Our target is a DUF427 domain-containing protein from Arthrobacter. The site we are looking at combines several strands with neighboring loops, and it offers a binder both aromatic side chains and exposed backbone.

Here is the target sequence: MPKAVWNNQVIAESATTVLVEGNHYFPKDSVKEEFFRPSPTQTTCPWKGQAHYVTLEADGKQSVDAGWFYPQPKDAAQNIKDHYAFWRDVVVTD

And here is our starting binder, a nanobody of 115 residues: QVQLVESGGALVQPGGSLRLSCAASGFTLSDSLLRWYRQAPGKEREWVAGMMSIGDLTSYEDSVKGRFTISRDDARNTVYLQMNSLKPEDTAVYYCNVYKGRNYWGQGTQVTVSS

Structure prediction before any mutation:
């Protein structure tokens, strides 16, 4: 079962992630939003649309823009709408 | 069979430079999350640098930002870490990590920064 681990804590876990371009996208109801902080960072993918980012924070430790999601994906990426993927110091295991 | 093989670790003086290489076989680096980690004696393994699969989006741990550069060469299926202005606190075993549906780890290469 895919898990995202950050700061020695499981921040997302789901059997129903969507695998796109080698990244597990976690359903919104499977993430621990208490670790999320808003970020103004946005990037654009030509076929997925505009990615929005979240910063992870706990115990005085921060990982800026360590998660991303697509709130309004393009047609080809509707399967990952409001799903979260992670990078930086987040380790996703299965 | 997927393999990652790091190379380029050495003993260097403070202020020196090294380039680490991580050669991948058994899969292509495209559509992968590329990362470097390091582990100093008696410490937990820590993330150093990352590169997303699409574009040139890179990110660095604060203590190496401006000194280290992650890059890749798709034709050689290799990821690099250019390390400049090395300090004794950079002494560690450096591990290549590739995430593509699951994690792949190399065996590590030793970097020692000492006068």

Every structure and every effect on binding is a model's prediction, presumably a sensible guess, and none has been measured.

At the start, the binder's L33, M52, L57 and S59 gather around target W87, while its R35 and W47 hydrogen-bond to the nearby target backbone. The binder's third variable loop, CDR3, meets target G22, H24 and V92. Each mutant is made from the running best and compared with it. Residues belong to the binder unless I say they are the target's.

## Mutant 1: positions 53 and 99

We begin with S53->T in CDR2 and Y99->L in CDR3, a pair predicted to be strongly beneficial. Leucine keeps the tyrosine's contact with target V92 but gives up its hydrogen bond to target H24, so that bond looks dispensable. Residue 53 has no consistent contact before or after. The contacts don't explain the gain, and we carry both substitutions forward.

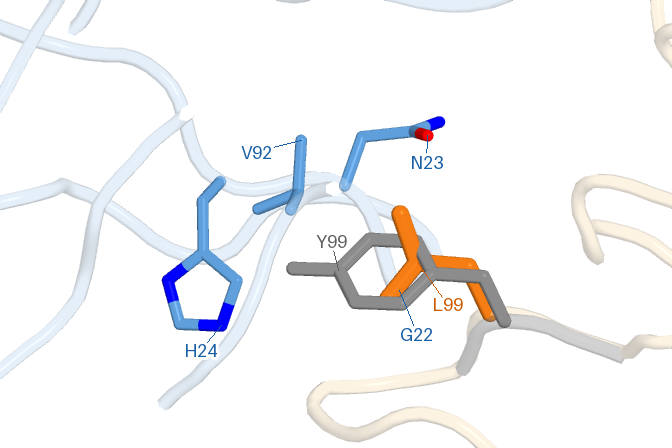
Y99->L is shown with the old side chain in gray, the new one in orange, and target G22, N23, H24 and V92 in blue. Throughout, dashed lines are the polar contacts of just the one model drawn; a bond that most other predictions lack is treated as absent in the text.

## Mutant 2: positions 52 and 100

Combining M52->I in CDR2 with K100->N in CDR3 is predicted to be strongly deleterious. Residue 52 still rests against target W68 and W87, and residue 100 still grazes target G22. Perhaps branched isoleucine fits those rings less comfortably than flexible methionine, though this pair alone cannot tell us.

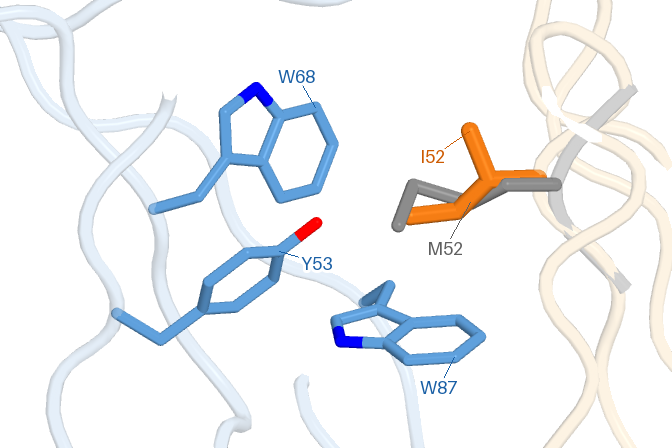
M52->I appears beside target Y53, W68 and W87.

## Mutant 3: position 100

On its own, K100->N is predicted to be deleterious, so we leave it behind. The light touch on target G22 persists, and R102 even gains a salt bridge to target D94, leaving the loss unexplained. It is milder than in mutant 2, which suggests that M52->I carries a cost of its own.

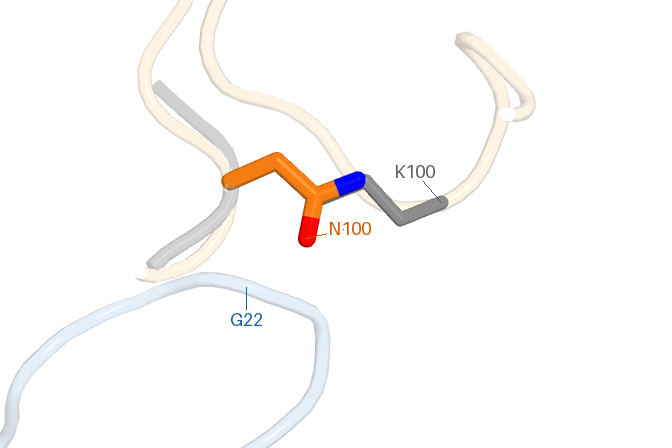
K100->N is drawn next to target G22.

## Mutant 4: positions 52 and 99

For M52->I with L99->F, the prediction is strongly deleterious. In the running best, these positions meet target W68, W87 and V92. The mutant cannot be placed reliably on the target, so we have no new contacts to interpret.

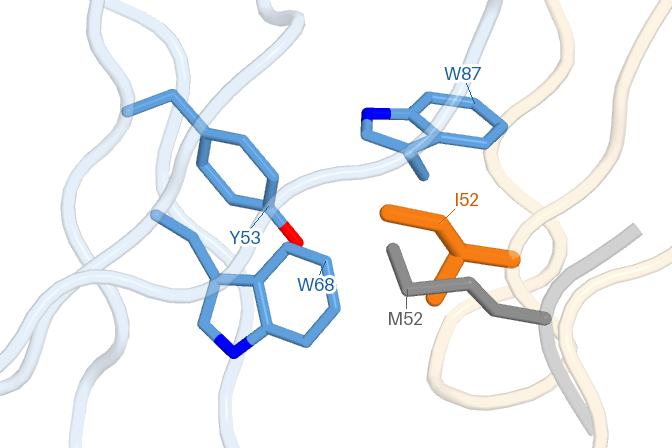
Here we see M52->I with target Y53, W68 and W87.

## Mutant 5: positions 58 and 99

Now L99->F comes with T58->I in CDR2, and the result is predicted to be strongly beneficial. Phenylalanine lies against target H24 as well as V92, plausibly because a broad ring covers more of that patch than leucine. Residue 58 only brushes target W87 either way, while I54 gains a contact with target W68.

We can't divide the credit, but mutant 4's trouble now points more toward M52->I. Both new substitutions enter the running best.

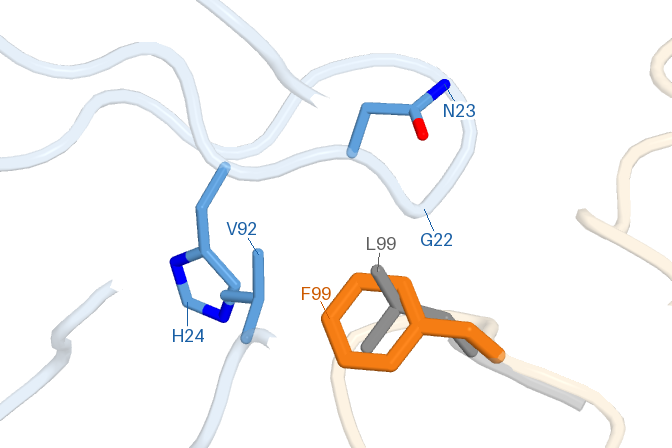
L99->F is shown among target G22, N23, H24 and V92.

## Mutant 6: positions 52 and 54

Two CDR2 substitutions, M52->Y and I54->A, are together predicted to be highly deleterious. Both original side chains touch target W68, and the mutant has no trustworthy placement. Tyrosine may crowd the site while alanine leaves a gap, but that is inference from size alone.

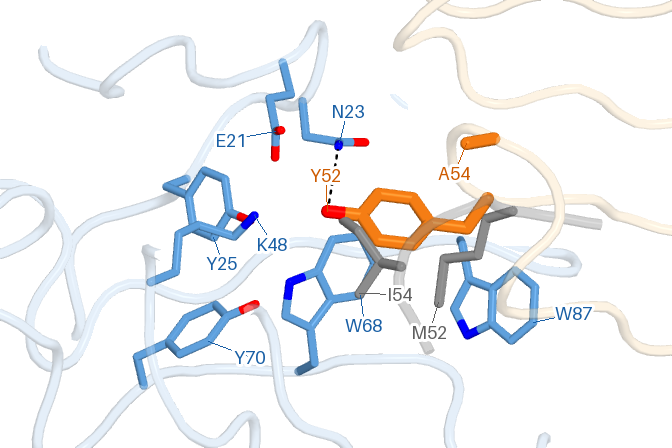
M52->Y and I54->A appear with target residues including E21, W68, Y70 and W87.

## Mutant 7: position 51

A strongly deleterious effect is predicted for M51->I in CDR2. Either side chain only skims target W87, but the neighbors change: I54 loses target W68, and L57 picks up target T43. Branching close to the backbone may reshape the loop, which would let a peripheral residue matter a great deal.

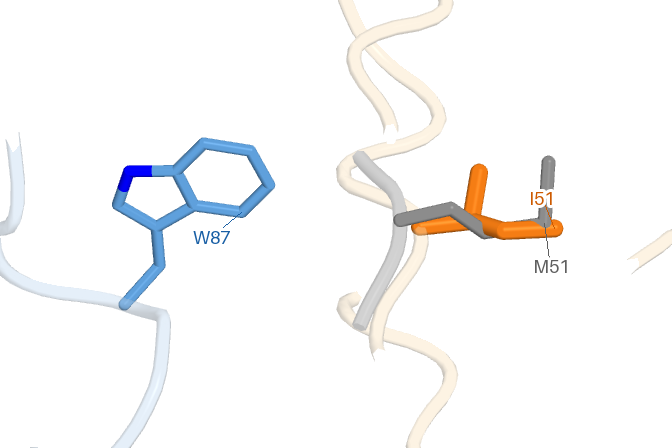
M51->I is drawn with target W87.

## Mutant 8: positions 101 and 102

In CDR3, G101->S with R102->N is predicted to be neutral. Serine preserves glycine's backbone hydrogen bonds to target G22 and H24 and adds a contact with target L19. Residue 102 stays at the fringe of target D94. The added contact brings the pair no net gain, and the running best stands.

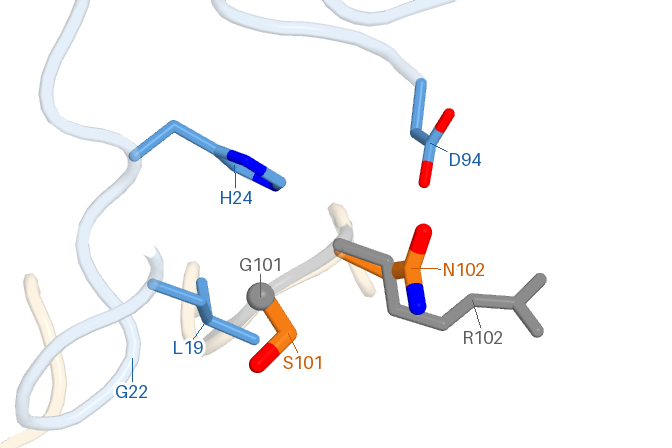
G101->S and R102->N are shown with target L19, G22, H24 and D94.

## Mutant 9: position 100

We return to K100->N, now in a binder carrying I58 and F99, and here it is predicted to be beneficial. Lysine grazes target G22, and asparagine grazes target E21 too, which hardly explains the improvement. Recall mutant 3: the same substitution can change sign with its surroundings. N100 joins the running best.

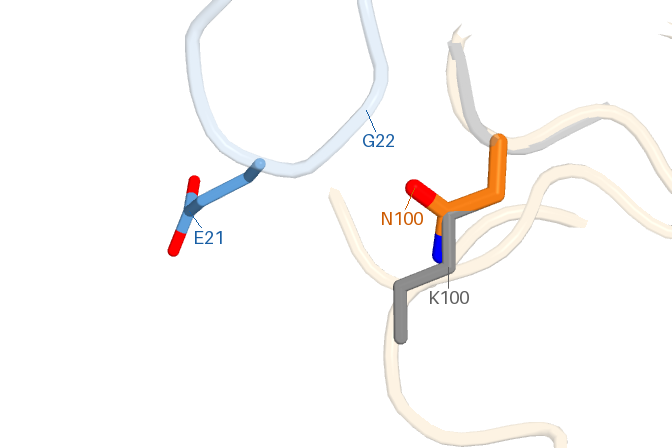
K100->N appears beside target E21 and G22.

## Mutant 10: positions 35 and 58

Pairing R35->E in CDR1 with I58->Q is predicted to be severely deleterious. Arginine donates hydrogen bonds to the backbone of target R88 and V90, whereas I58 hardly meets the target. The mutant's position is too uncertain to read. Glutamate cannot donate those bonds and might be repelled by target D89, making it the likelier culprit.

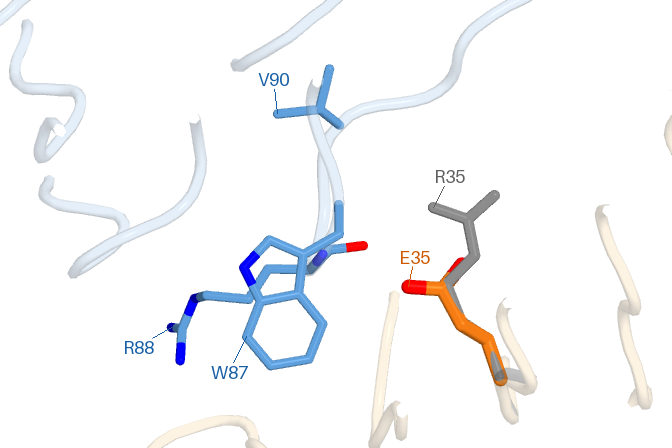
R35->E, overlaid on the earlier design's pose, is shown with target W87, R88 and V90.

## Mutant 11: position 52

The single substitution M52->H is predicted to be strongly deleterious. Histidine still reaches target W68 and W87, but I54 slips off target W68. A rigid, more polar ring probably suits these tryptophans less well than methionine, whose nonpolar chain can bend to follow their surfaces.

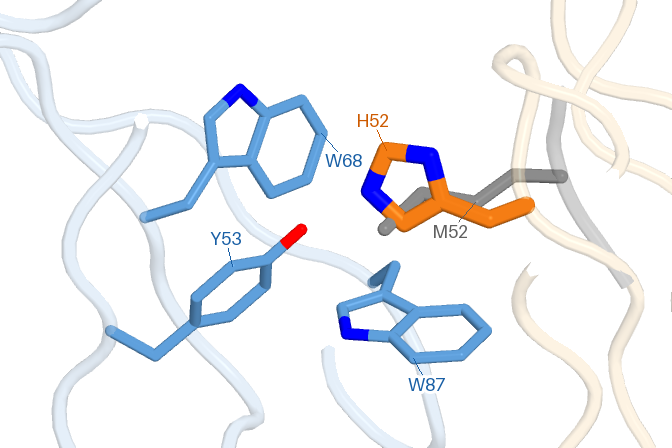
M52->H is drawn against target Y53, W68 and W87.

## Mutant 12: positions 35 and 50

With R35->D and, in CDR2, G50->E, we get a strongly deleterious prediction. No dependable arrangement of the complex emerges. Aspartate, like glutamate, cannot replace arginine's bonds to the target backbone. Putting a charged side chain where glycine just brushes target W87 could also hurt, and we can't separate the effects.

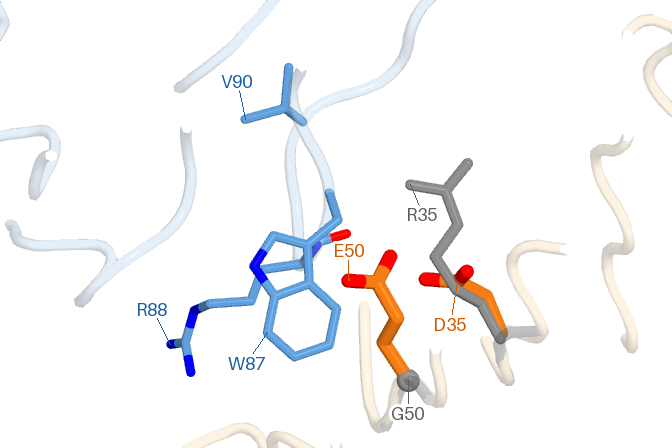
R35->D and G50->E, overlaid on the earlier design's pose, appear with target W87, R88 and V90.

## Mutant 13: positions 54 and 99

Next come I54->L and F99->H, jointly predicted to be highly deleterious. Leucine fails to keep isoleucine's contact with target W68, and histidine retains target V92 but loses target H24. Side-chain shape may matter at 54 and a nonpolar ring at 99, although neither is tested alone here.

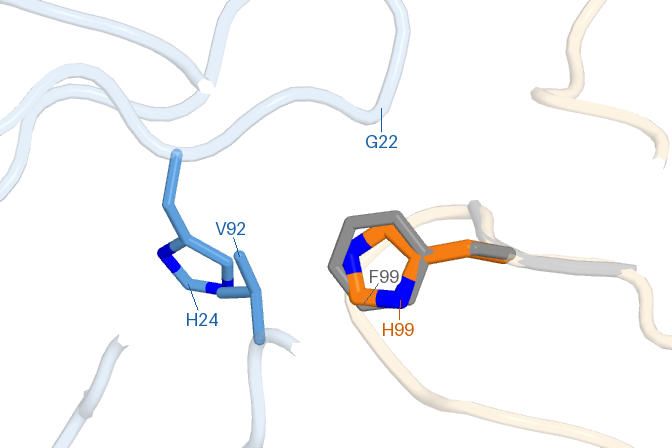
F99->H is shown with target G22, H24 and V92.

## Mutant 14: positions 54 and 58

The predicted effect of I54->N with I58->R is deleterious. Polar asparagine loses target W68 and finds no lasting partner, while residue 58 remains marginal at target W87. M52 gains a contact with target Y53, which may soften the loss.

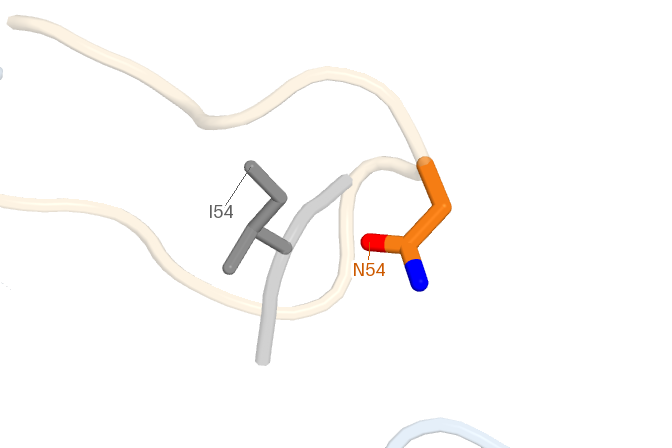
I54->N is shown with the old binder overlaid on the new pose and no target residue near enough to draw.

## Mutant 15: positions 58 and 100

Making the reversion I58->T along with N100->H is predicted to be strongly deleterious. Histidine sits more fully against target G22 than asparagine does, and residue 58 still skims target W87, yet I54 loses target W68. That contact first appears alongside I58 in mutant 5, so isoleucine may help position CDR2, though both comparisons involve a second substitution.

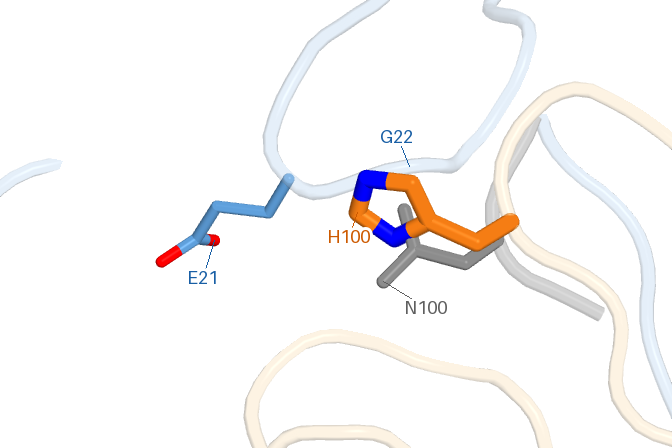
N100->H appears next to target E21 and G22.

## Mutant 16: position 101

For G101->H, a large deleterious effect is predicted. Histidine touches target L19 and keeps the hydrogen bond to target H24, but the backbone pairing with target G22 disappears, as does the contact of I54 with target W68. Since serine preserves that pairing, the problem is probably histidine's bulk. We keep glycine.

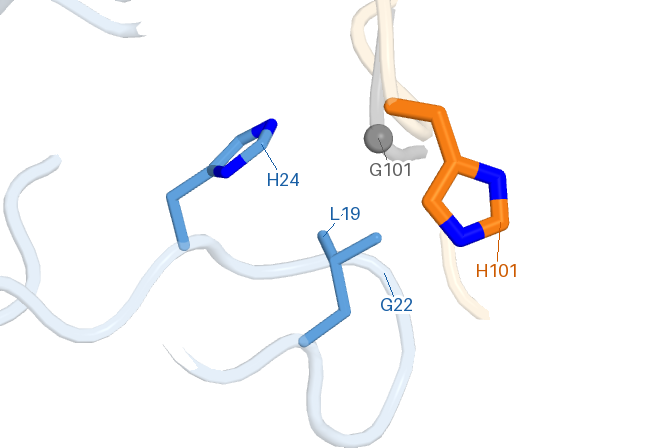
G101->H is drawn with target L19, G22 and H24.

## What this target wants

The overall best is mutant 9, which carries S53->T, T58->I, Y99->F and K100->N relative to the start. Together they are predicted to be strongly beneficial, and the interface is modelled with confidence.

Here is its sequence: QVQLVESGGALVQPGGSLRLSCAASGFTLSDSLLRWYRQAPGKEREWVAGMMTIGDLISYEDSVKGRFTISRDDARNTVYLQMNSLKPEDTAVYYCNVFNGRNYWGQGTQVTVSS

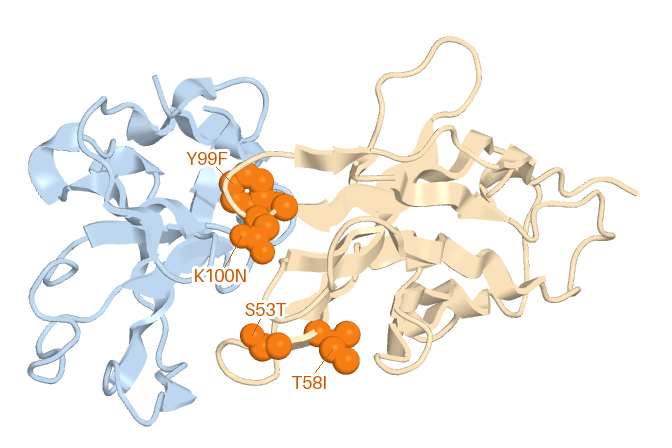
The whole final complex has the target in pale blue, the binder in pale orange, and the side chains that differ from the start as orange spheres.

The predictions favor a nonpolar cover for target W68 and W87: flexible methionine at 52 and isoleucine at 54, accompanied by L33 and L57. They also favor hydrogen-bond donors for the target's exposed backbone, with R35 reaching target R88 and V90, W47 reaching target R88, and N103 reaching target V92. S59 bonds to target R88 as well. Of these polar contacts, only position 35 is varied here.

In CDR3, the preference is for phenylalanine at 99, across target H24 and V92, and a small residue at 101 that lets the backbone pair with target G22. M51, I58 and N100 are worth keeping in this setting, although they scarcely meet the target.

The predictions argue against branched or ring side chains at 52, isoleucine at 51 and bulk at 101. From paired substitutions only, they also discourage acids at 35, histidine at 99 and replacing I54. Finally, watch the contact between I54 and target W68, because many mutants predicted to be deleterious lose it, even when the substitution lies in another loop.